# Nanobody Mutations at a Helical Face of a dGTP Triphosphohydrolase

The target is deoxyguanosinetriphosphate triphosphohydrolase from *Macrostomum lignano*, possibly one domain of it. The binder is a nanobody, numbered sequentially along the chain shown.

Target sequence: MQDYNRLSKEALSSTRLELVLDLCNRVKPSDLFRSPNLEQQVILSLIQQLGRNLLERTKLKCDYLQESFDYLRPEESVVRETGKRVLQHLVKRIDELNCDPTDQFAYRTVRRVRMLATGFINEHLV

Starting nanobody: DVQLVESGGGLVQPGGSLRLSCAASESIIKSFLLAWYRQGPGEQRELVAVIISNGVTVYADSVKGRFTISRDNAKNMVYLLMSNLRPEDTAVYYCNRLFGGPWGQGTQVTVSS

Predicted complex (target, then binder):
Amino acid sequence: MQDYNRLSKEALSSTRLELVLDLCNRVKPSDLFRSPNLEQQVILSLIQQLGRNLLERTKLKCDYLQESFDYLRPEESVVRETGKRVLQHLVKRIDELNCDPTDQFAYRTVRRVRMLATGFINEHLV
Amino acid sequence: DVQLVESGGGLVQPGGSLRLSCAASESIIKSFLLAWYRQGPGEQRELVAVIISNGVTVYADSVKGRFTISRDNAKNMVYLLMSNLRPEDTAVYYCNRLFGGPWGQGTQVTVSS
Repeated sequence: MQDYNRLSKEALSSTRLELVLDLCNRVKPSDLFRSPNLEQQVILSLIQQLGRNLLERTKLKCDYLQESFDYLRPEESVVRETGKRVLQHLVKRIDELNCDPTDQFAYRTVRRVRMLATGFINEHLV
Repeated sequence: DVQLVESGGGLVQPGGSLRLSCAASESIIKSFLLAWYRQGPGEQRELVAVIISNGVTVYADSVKGRFTISRDNAKNMVYLLMSNLRPEDTAVYYCNRLFGGPWGQGTQVTVSS
């Protein structure tokens, strides 16, 4: 219970997001997410942070987001409770994006993230 | 409850060095991502350095090349070696998980001539 509120309150600042992105740039998604000590709360925090300003550094953020969904464990209560809110918020942020129509890569990449997040919600969190 | 005790701060002249230590509970030390933060007067707490369990480190641009984060899981310790200190490094320094809390009391670092 306290961890859910802490996750919400500790969403990182813009400076903290740049450090998170630097970490993501130095470590492959598979290497990060296969770590035996990686807590589900950390994965949800990464999703929350990487879902900010998705039209900036889009490929890096979306590569991590797409892979992160495969490592969420719906049997954990933090994923069923907080994860639903985090993924729904991500979908809402994507729906509110104003994609440049000439940047088809960003548009398709962000749409794929939306599709995967919605699928996870519908399959595991209803 | 999670316990964090930061130490090693003090008053130092510009260009000096300090080594900060953090004694942390086993649950914090086992976290995949450990970090040092700092908070200057009237400012929000900011992330300074991150170390992950495989030894990879990440630093804020303002401290790159001057600060080194490390961890000793056997001793339940996290360290921050600070060198070539500047007045803008003056802050209370905290350790924690990257997305964590609760916070310890921190350790004051003051860089002043």

Every structure and binding effect described here is a computer prediction; nothing was measured. The site on the target combines helical residues, among them Leu19, Leu23, Val42 and Leu46, with a loop running through Ser35, Asn37, Leu38 and Glu39. It is largely greasy, with charge at Asp22, Arg26 and Glu39. Each candidate below is compared with the template, meaning the best design up to that point.

1. The first candidate put phenylalanine in place of Ile52 and leucine in place of Tyr59, both in CDR2. The starting nanobody had no reliable predicted placement, so the old contacts are unknown. The pair was predicted to impair binding, and the start remained the template. The candidate could not be placed reliably either, so the contacts offer no explanation.

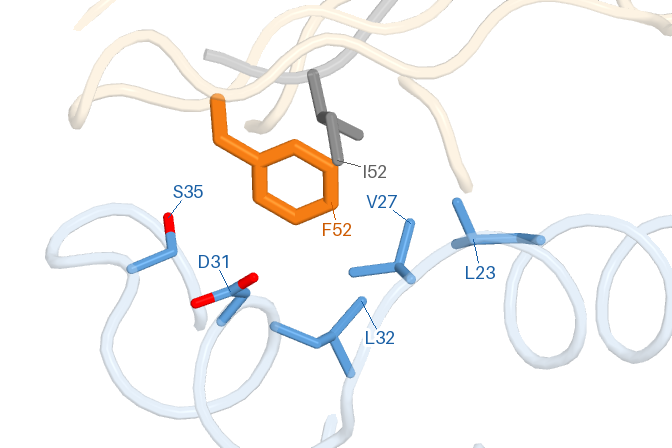
Phenylalanine (orange) in place of binder Ile52 (gray), with target residues (blue) including Leu23, Val27 and Leu32. These views use one predicted model apiece and draw its polar contacts as dashes; the description keeps to bonds found in a majority of the models.

2. Next came aspartate in place of Lys30 in CDR1, which swaps a positive charge for a negative one. What Lys30 touched was still unknown. The predicted effect was negative, and the template stayed as it was. With no dependable pose before or after, the cause remains open.

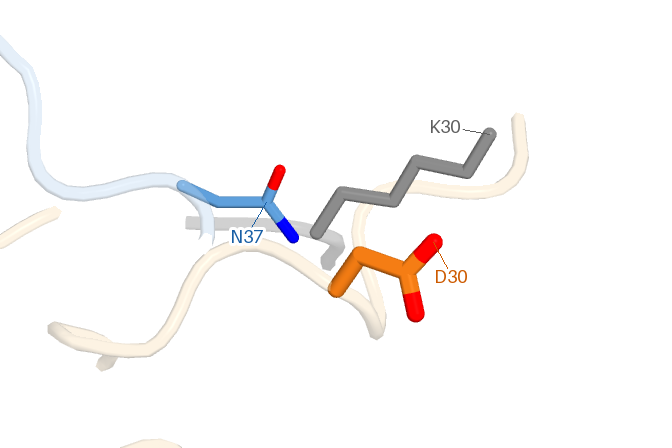
Aspartate in place of binder Lys30, with target Asn37.

3. This candidate carried proline in place of Phe32, also in CDR1. The aromatic ring's contacts in the template were unresolved. The mutation ranked far higher and became part of the template. A confident placement now appeared, with Pro32 against the target's Ser35 and Leu38. Proline is compact and rigid, which may suit this loop better than a bulky ring.

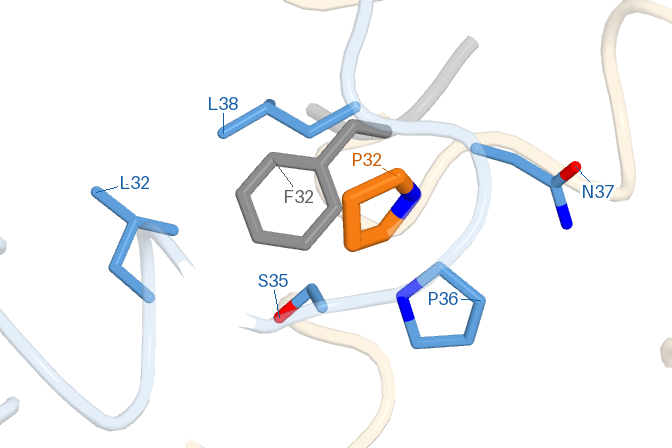
Proline in place of binder Phe32, with target residues including Ser35, Asn37 and Leu38.

4. Two CDR1 mutations followed: serine in place of Lys30 and phenylalanine in place of Leu33. In the template, Lys30 lay along the target's Asn37, while Leu33 sat against Leu23 and Leu32. Binding was predicted to be greatly impaired, so neither mutation was kept. Both sets of contacts were lost along with the reliable pose. Serine is too short to replace lysine's reach and phenylalanine is bulkier than leucine, but the pair cannot show which mattered.

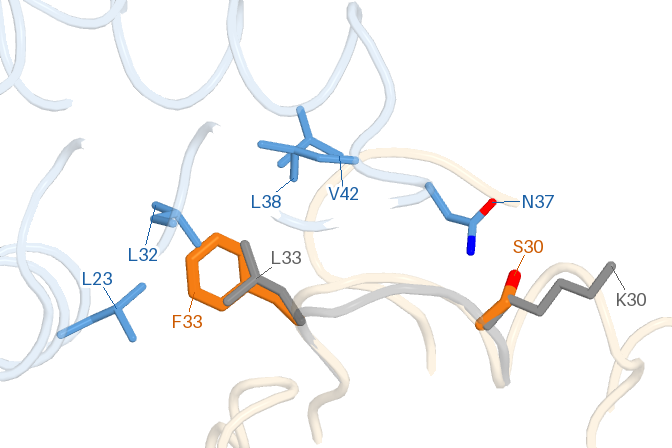
Phenylalanine in place of binder Leu33 and serine in place of Lys30, laid onto the earlier pose, with target residues including Leu23, Leu32 and Asn37.

5. Phenylalanine then replaced both Tyr59 in CDR2 and Leu98 in CDR3. Both old residues were marginal: Tyr59 grazed the target's Leu19, and Leu98 lightly met Leu23 and Val42. The candidate ranked far lower, and the template did not change. No dependable contacts remained at either position. Such light contacts do not account for so large a drop.

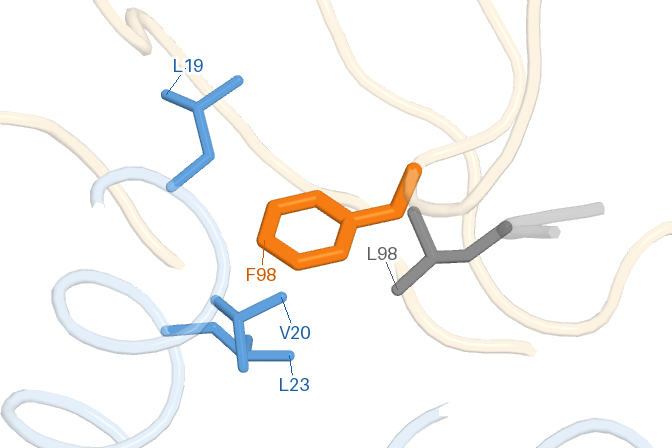
Phenylalanine in place of binder Leu98, with target Leu19, Val20 and Leu23.

6. Methionine was placed at position 59 by itself, again in place of Tyr59 and its light touch on the target's Leu19. This mutation was predicted to impair binding, though less severely than the previous pair, and was dropped. Met59 still grazed Leu19, and the neighboring Ala60 gained contact with that same leucine. The contacts therefore do not explain the loss.

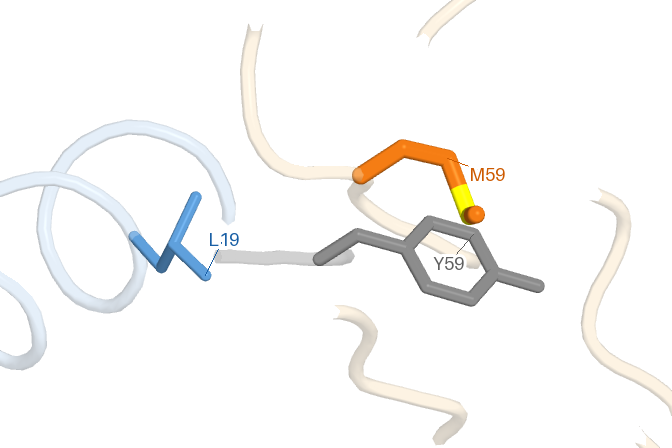
Methionine in place of binder Tyr59, with target Leu19.

7. In CDR3, leucine took the place of Phe99. The phenylalanine was nestled among the target's Val20, Val42, Ser45, Leu46 and Gln49. The predicted effect was strongly negative, and Phe99 stayed in the template. The confident placement disappeared. Leucine is also greasy, so hydrophobicity alone seems not to be enough; the broad aromatic ring probably matters.

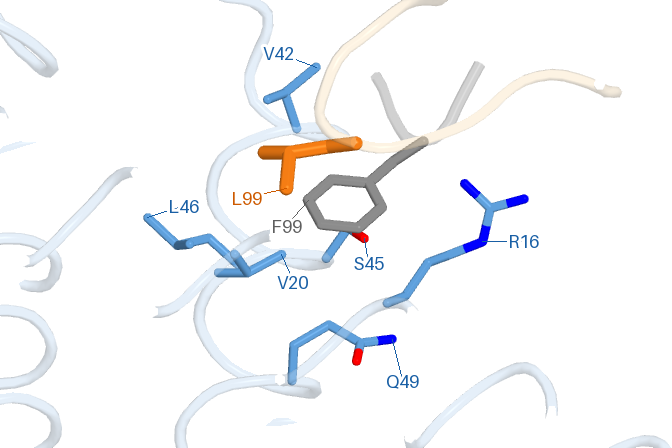
Leucine in place of binder Phe99, with target residues including Val20, Val42 and Leu46.

8. Tyrosine in place of Ser31 (CDR1) was combined with asparagine in place of Val58 (CDR2). Ser31 only skimmed the target's Asn37, but Val58 was in firm contact with Leu19, Asp22 and Leu23. The candidate ranked far lower and was set aside, with neither contact retained. Polar asparagine is probably a poor match for the two leucines, although the added bulk at position 31 could also have contributed.

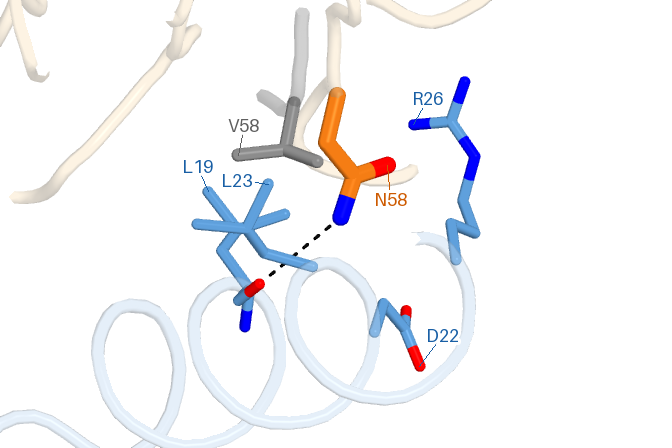
Asparagine in place of binder Val58, with target Leu19, Asp22, Leu23 and Arg26.

9. Here tyrosine replaced Leu33 in CDR1, and isoleucine replaced Arg97 in CDR3. Leu33 rested on the target's Leu23 and Leu32; Arg97 packed on Glu39 and formed a salt bridge with it. Binding was predicted to be much weaker, and the template kept both original residues. The pose lost its reliability. Isoleucine has no charge with which to pair Glu39, a likely part of the loss, but the tyrosine's share is unknown.

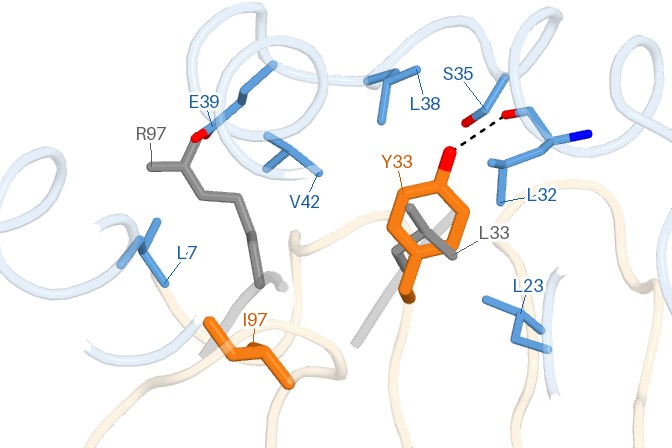
Tyrosine in place of binder Leu33 and isoleucine in place of Arg97, with target residues including Leu23, Leu32 and Glu39.

10. Two CDR2 mutations came together: threonine in place of Ile52 and glutamate in place of Tyr59. Ile52 packed on the target's Leu23 and Val27, while Tyr59 brushed Leu19. The pair was predicted to improve binding, and both mutations joined the template. Thr52 and Glu59 made only light contact with the same residues. Elsewhere, Pro32 added Asn37 and Phe99 added Arg16, while Leu33 let go of Leu23 and the binder's Asp61 came near the like-charged Asp22. These shifts may account for the gain, but they do not divide the credit.

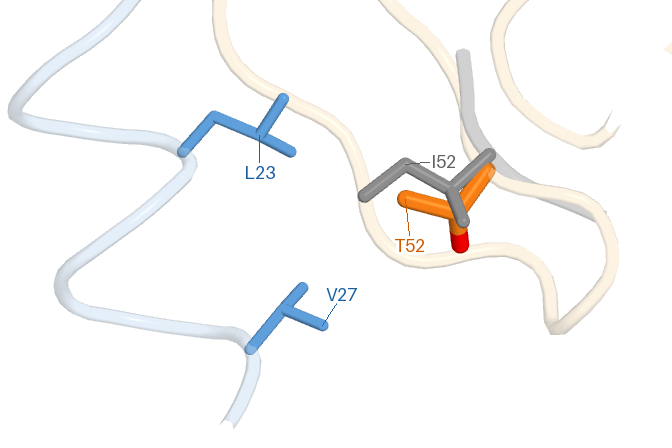
Threonine in place of binder Ile52, with target Leu23 and Val27.

11. Position 32 was revisited with isoleucine in place of Pro32, which now packed on the target's Ser35, Asn37 and Leu38. The candidate ranked far lower, so proline remained. Ile32 kept only Ser35. Leu33 regained Leu23, but Phe99 lost Arg16. Isoleucine is greasy but lacks proline's rigid ring, which may be why it fits this loop less well.

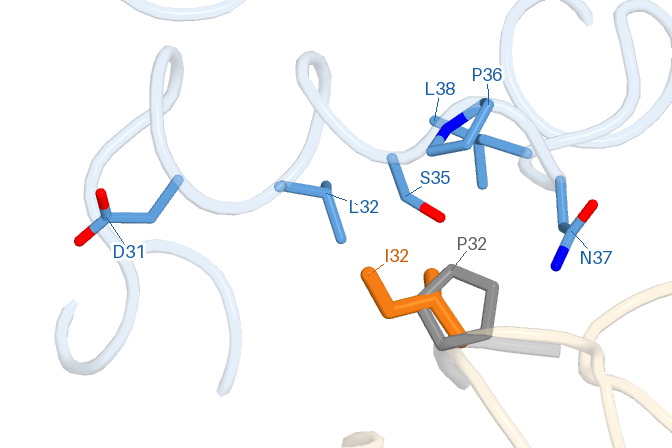
Isoleucine in place of binder Pro32, with target residues including Ser35, Asn37 and Leu38.

12. Glutamate was then tried alone in place of Leu33, which was packed on the target's Leu32. Binding was predicted to suffer greatly, and the template was unchanged. No reliable contact remained. A negative charge facing a greasy leucine is a likely reason.

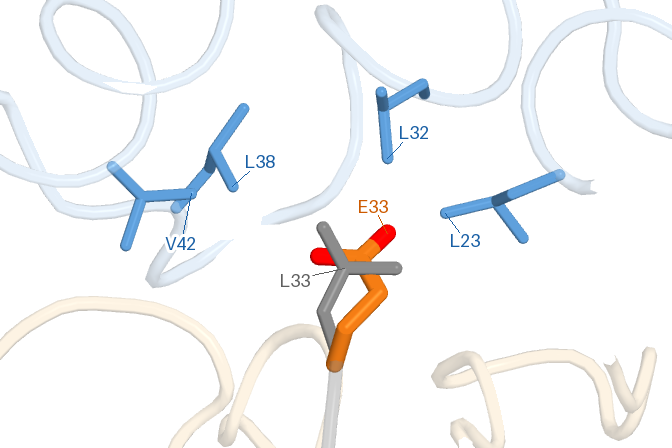
Glutamate in place of binder Leu33, laid onto the earlier pose, with target residues including Leu23, Leu32 and Val42.

13. Phenylalanine in place of Ile29 (CDR1) was joined by leucine in place of Gly100 (CDR3). Ile29 had no steady contact with the target, and Gly100 only brushed Arg6. The predicted effect was positive, and both mutations entered the template. Leu100 now packed on Glu39, Gln41 and Val42, and Ser31 gained a hydrogen bond to Glu39. In exchange, Arg97 lost its packing on Glu39 but kept the salt bridge, and Phe99 lost a backbone hydrogen bond to Gln41. The new leucine surface probably helped; Phe29 still had no steady contact, so its role is unclear.

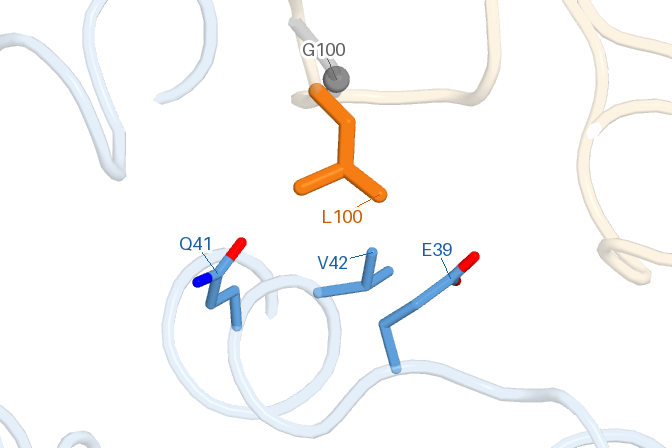
Leucine in place of binder Gly100, with target Glu39, Gln41 and Val42.

14. Two CDR3 mutations followed, leucine in place of Arg97 and phenylalanine in place of Leu100. Arg97 held its salt bridge with the target's Glu39, and Leu100 packed on Glu39, Gln41 and Val42. The candidate ranked far lower and was not adopted. Neither residue kept a dependable contact. Losing the charge opposite Glu39 is a plausible cause, though the larger ring at position 100 may have added to it.

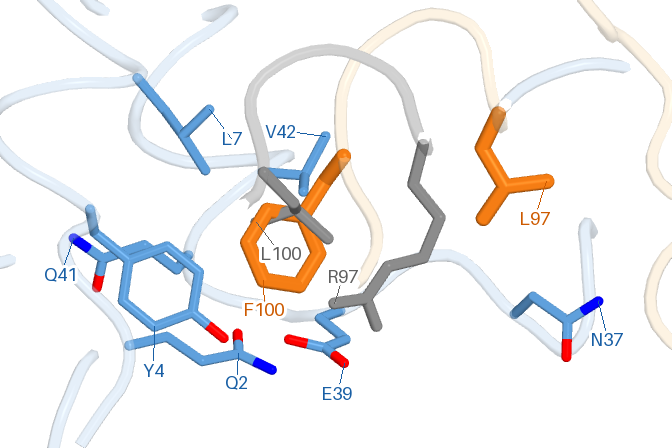
Phenylalanine in place of binder Leu100 and leucine in place of Arg97, with target residues including Glu39, Gln41 and Val42.

15. A gentler change put lysine in place of Arg97, the salt-bridge partner of the target's Glu39. Even so, binding was predicted to be greatly impaired, and arginine was retained. The confident pose was gone. Because lysine is also positively charged, charge alone seems insufficient; arginine's larger, flatter head group may be needed.

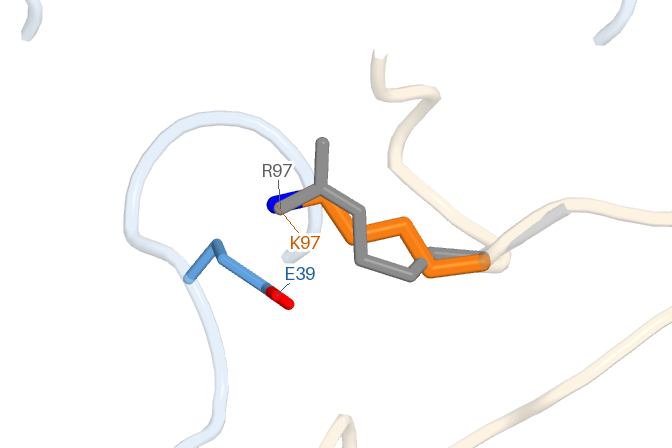
Lysine in place of binder Arg97, laid onto the earlier pose, with target Glu39.

16. Tyrosine replaced Phe99, which was surrounded by the target's Arg16, Val20, Val42, Ser45 and Leu46. This ranked far lower, and the template stood. Tyr99 kept Ser45 and Leu46 but lost the other three. The two rings differ by one hydroxyl, so the added polar group is probably unwelcome in this mostly greasy pocket.

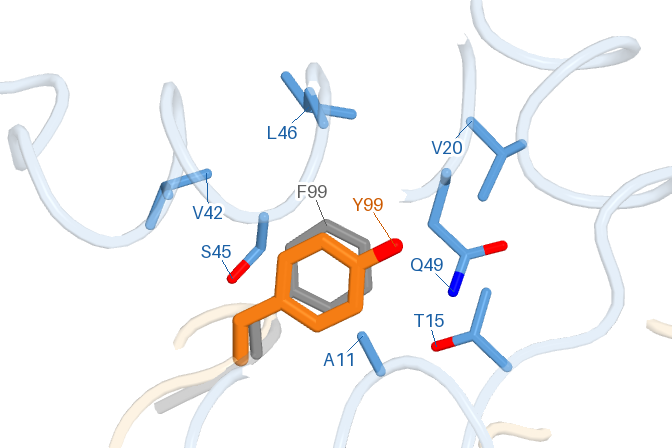
Tyrosine in place of binder Phe99, with target residues including Val20, Val42, Ser45 and Leu46.

17. The same tyrosine in place of Phe99 was paired with serine in place of Lys30. Lys30 packed on the target's Asn37, and Phe99 filled the pocket just described. The predicted effect was strongly negative, and neither mutation was carried forward. Both positions lost their reliable contacts. Tyrosine at 99 had already ranked far lower by itself, so the serine's contribution cannot be read from this pair.

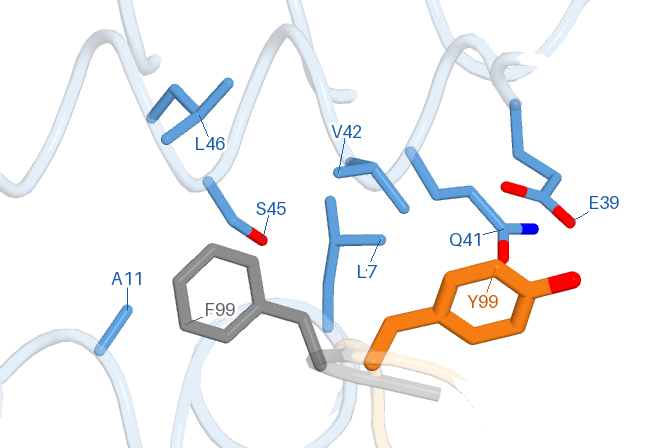
Tyrosine in place of binder Phe99, laid onto the earlier pose, with target residues including Val42, Ser45 and Leu46.

18. Tyrosine in place of Leu33 was combined with threonine in place of Val50 in CDR2. Leu33 packed on the target's Leu32, and Val50 on Leu19. Binding was predicted to be far worse, leaving the template intact. Neither contact survived. Both mutations bring a hydroxyl to a leucine-lined surface, a reasonable explanation that cannot be assigned to one of them.

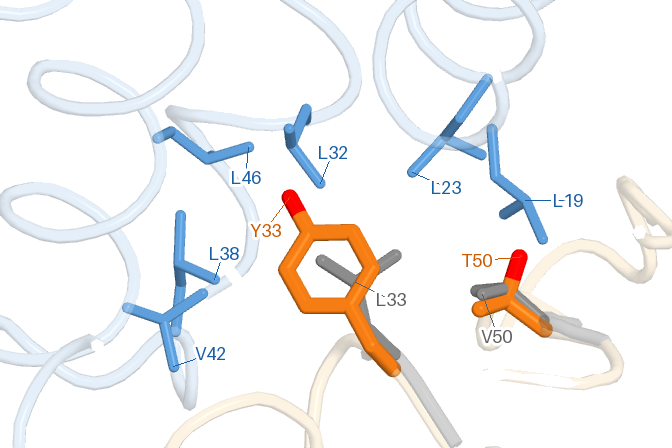
Tyrosine in place of binder Leu33 and threonine in place of Val50, laid onto the earlier pose, with target residues including Leu19, Leu23 and Leu32.

19. Finally, asparagine in place of Leu33 was tested with tyrosine in place of Phe99. Leu33 still lay on the target's Leu32, and Phe99 still occupied its pocket around Val20, Val42 and Leu46. The candidate ranked far lower and was discarded. Reliable contacts vanished at both positions. Polar asparagine is a likely mismatch for Leu32, but the tyrosine was already unfavorable alone.

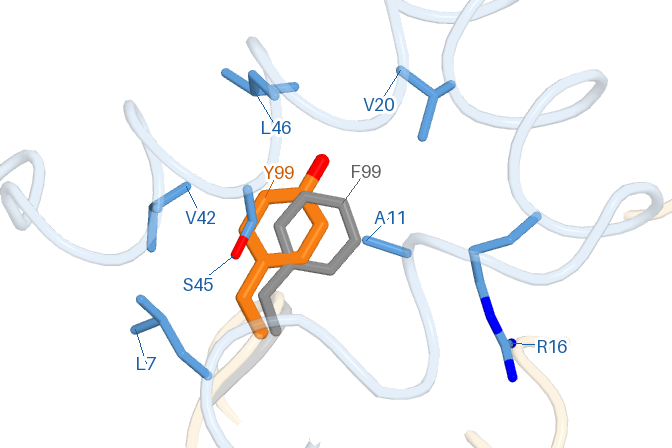
Tyrosine in place of binder Phe99, laid onto the earlier pose, with target residues including Val20, Val42 and Leu46.

The best design is therefore the one from the thirteenth trial, carrying Phe29, Pro32, Thr52, Glu59 and Leu100. It is predicted to bind far better than the start, with a confident interface.

Final nanobody: DVQLVESGGGLVQPGGSLRLSCAASESIFKSPLLAWYRQGPGEQRELVAVITSNGVTVEADSVKGRFTISRDNAKNMVYLLMSNLRPEDTAVYYCNRLFLGPWGQGTQVTVSS

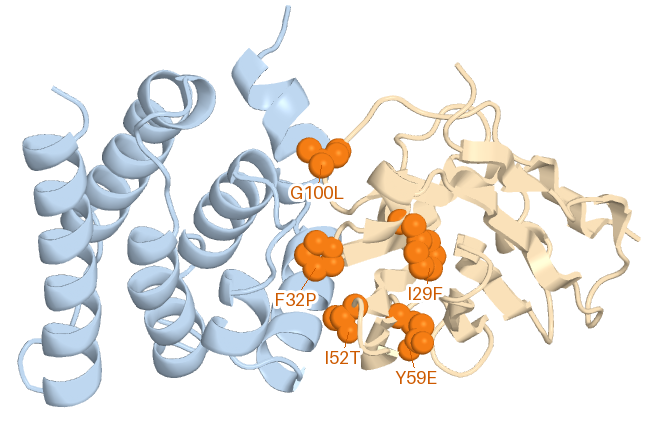
The whole final complex, with the target in pale blue, the binder in pale orange and the side chains that differ from the start as orange spheres.

**What this target wants from a binder**

The predictions favor a greasy center with a charged edge. Binder position 99 calls for phenylalanine in the pocket formed by Arg16, Val20, Val42, Ser45 and Leu46; leucine and tyrosine each ranked far lower alone. Position 33 favors leucine against Leu32. Glutamate failed there alone, while phenylalanine, tyrosine and asparagine were tested only in losing pairs.

At position 97, arginine is favored opposite Glu39, and even lysine was a poor substitute. Position 32 favors proline over phenylalanine and isoleucine beside Ser35, Asn37 and Leu38. Leucine at 100 probably adds useful surface near Val42, though it arrived with Phe29.

Other lessons are softer. Valines at 50 and 58 suit the surface around Leu19, but their replacements were tested only in pairs. Lys30 appears useful beside Asn37: aspartate ranked lower on the unplaced start, and serine was never tested alone. Thr52 and Glu59 helped as a pair, for reasons the contacts leave open. Lys64 also forms a predicted salt bridge with Asp22, while the nearby Asp61 carries the same charge as Asp22 and looks like a weak spot, although neither was varied.

Above all, the predictions advise against placing polar or negatively charged groups against the leucines and valines, and against giving up the arginine that faces Glu39.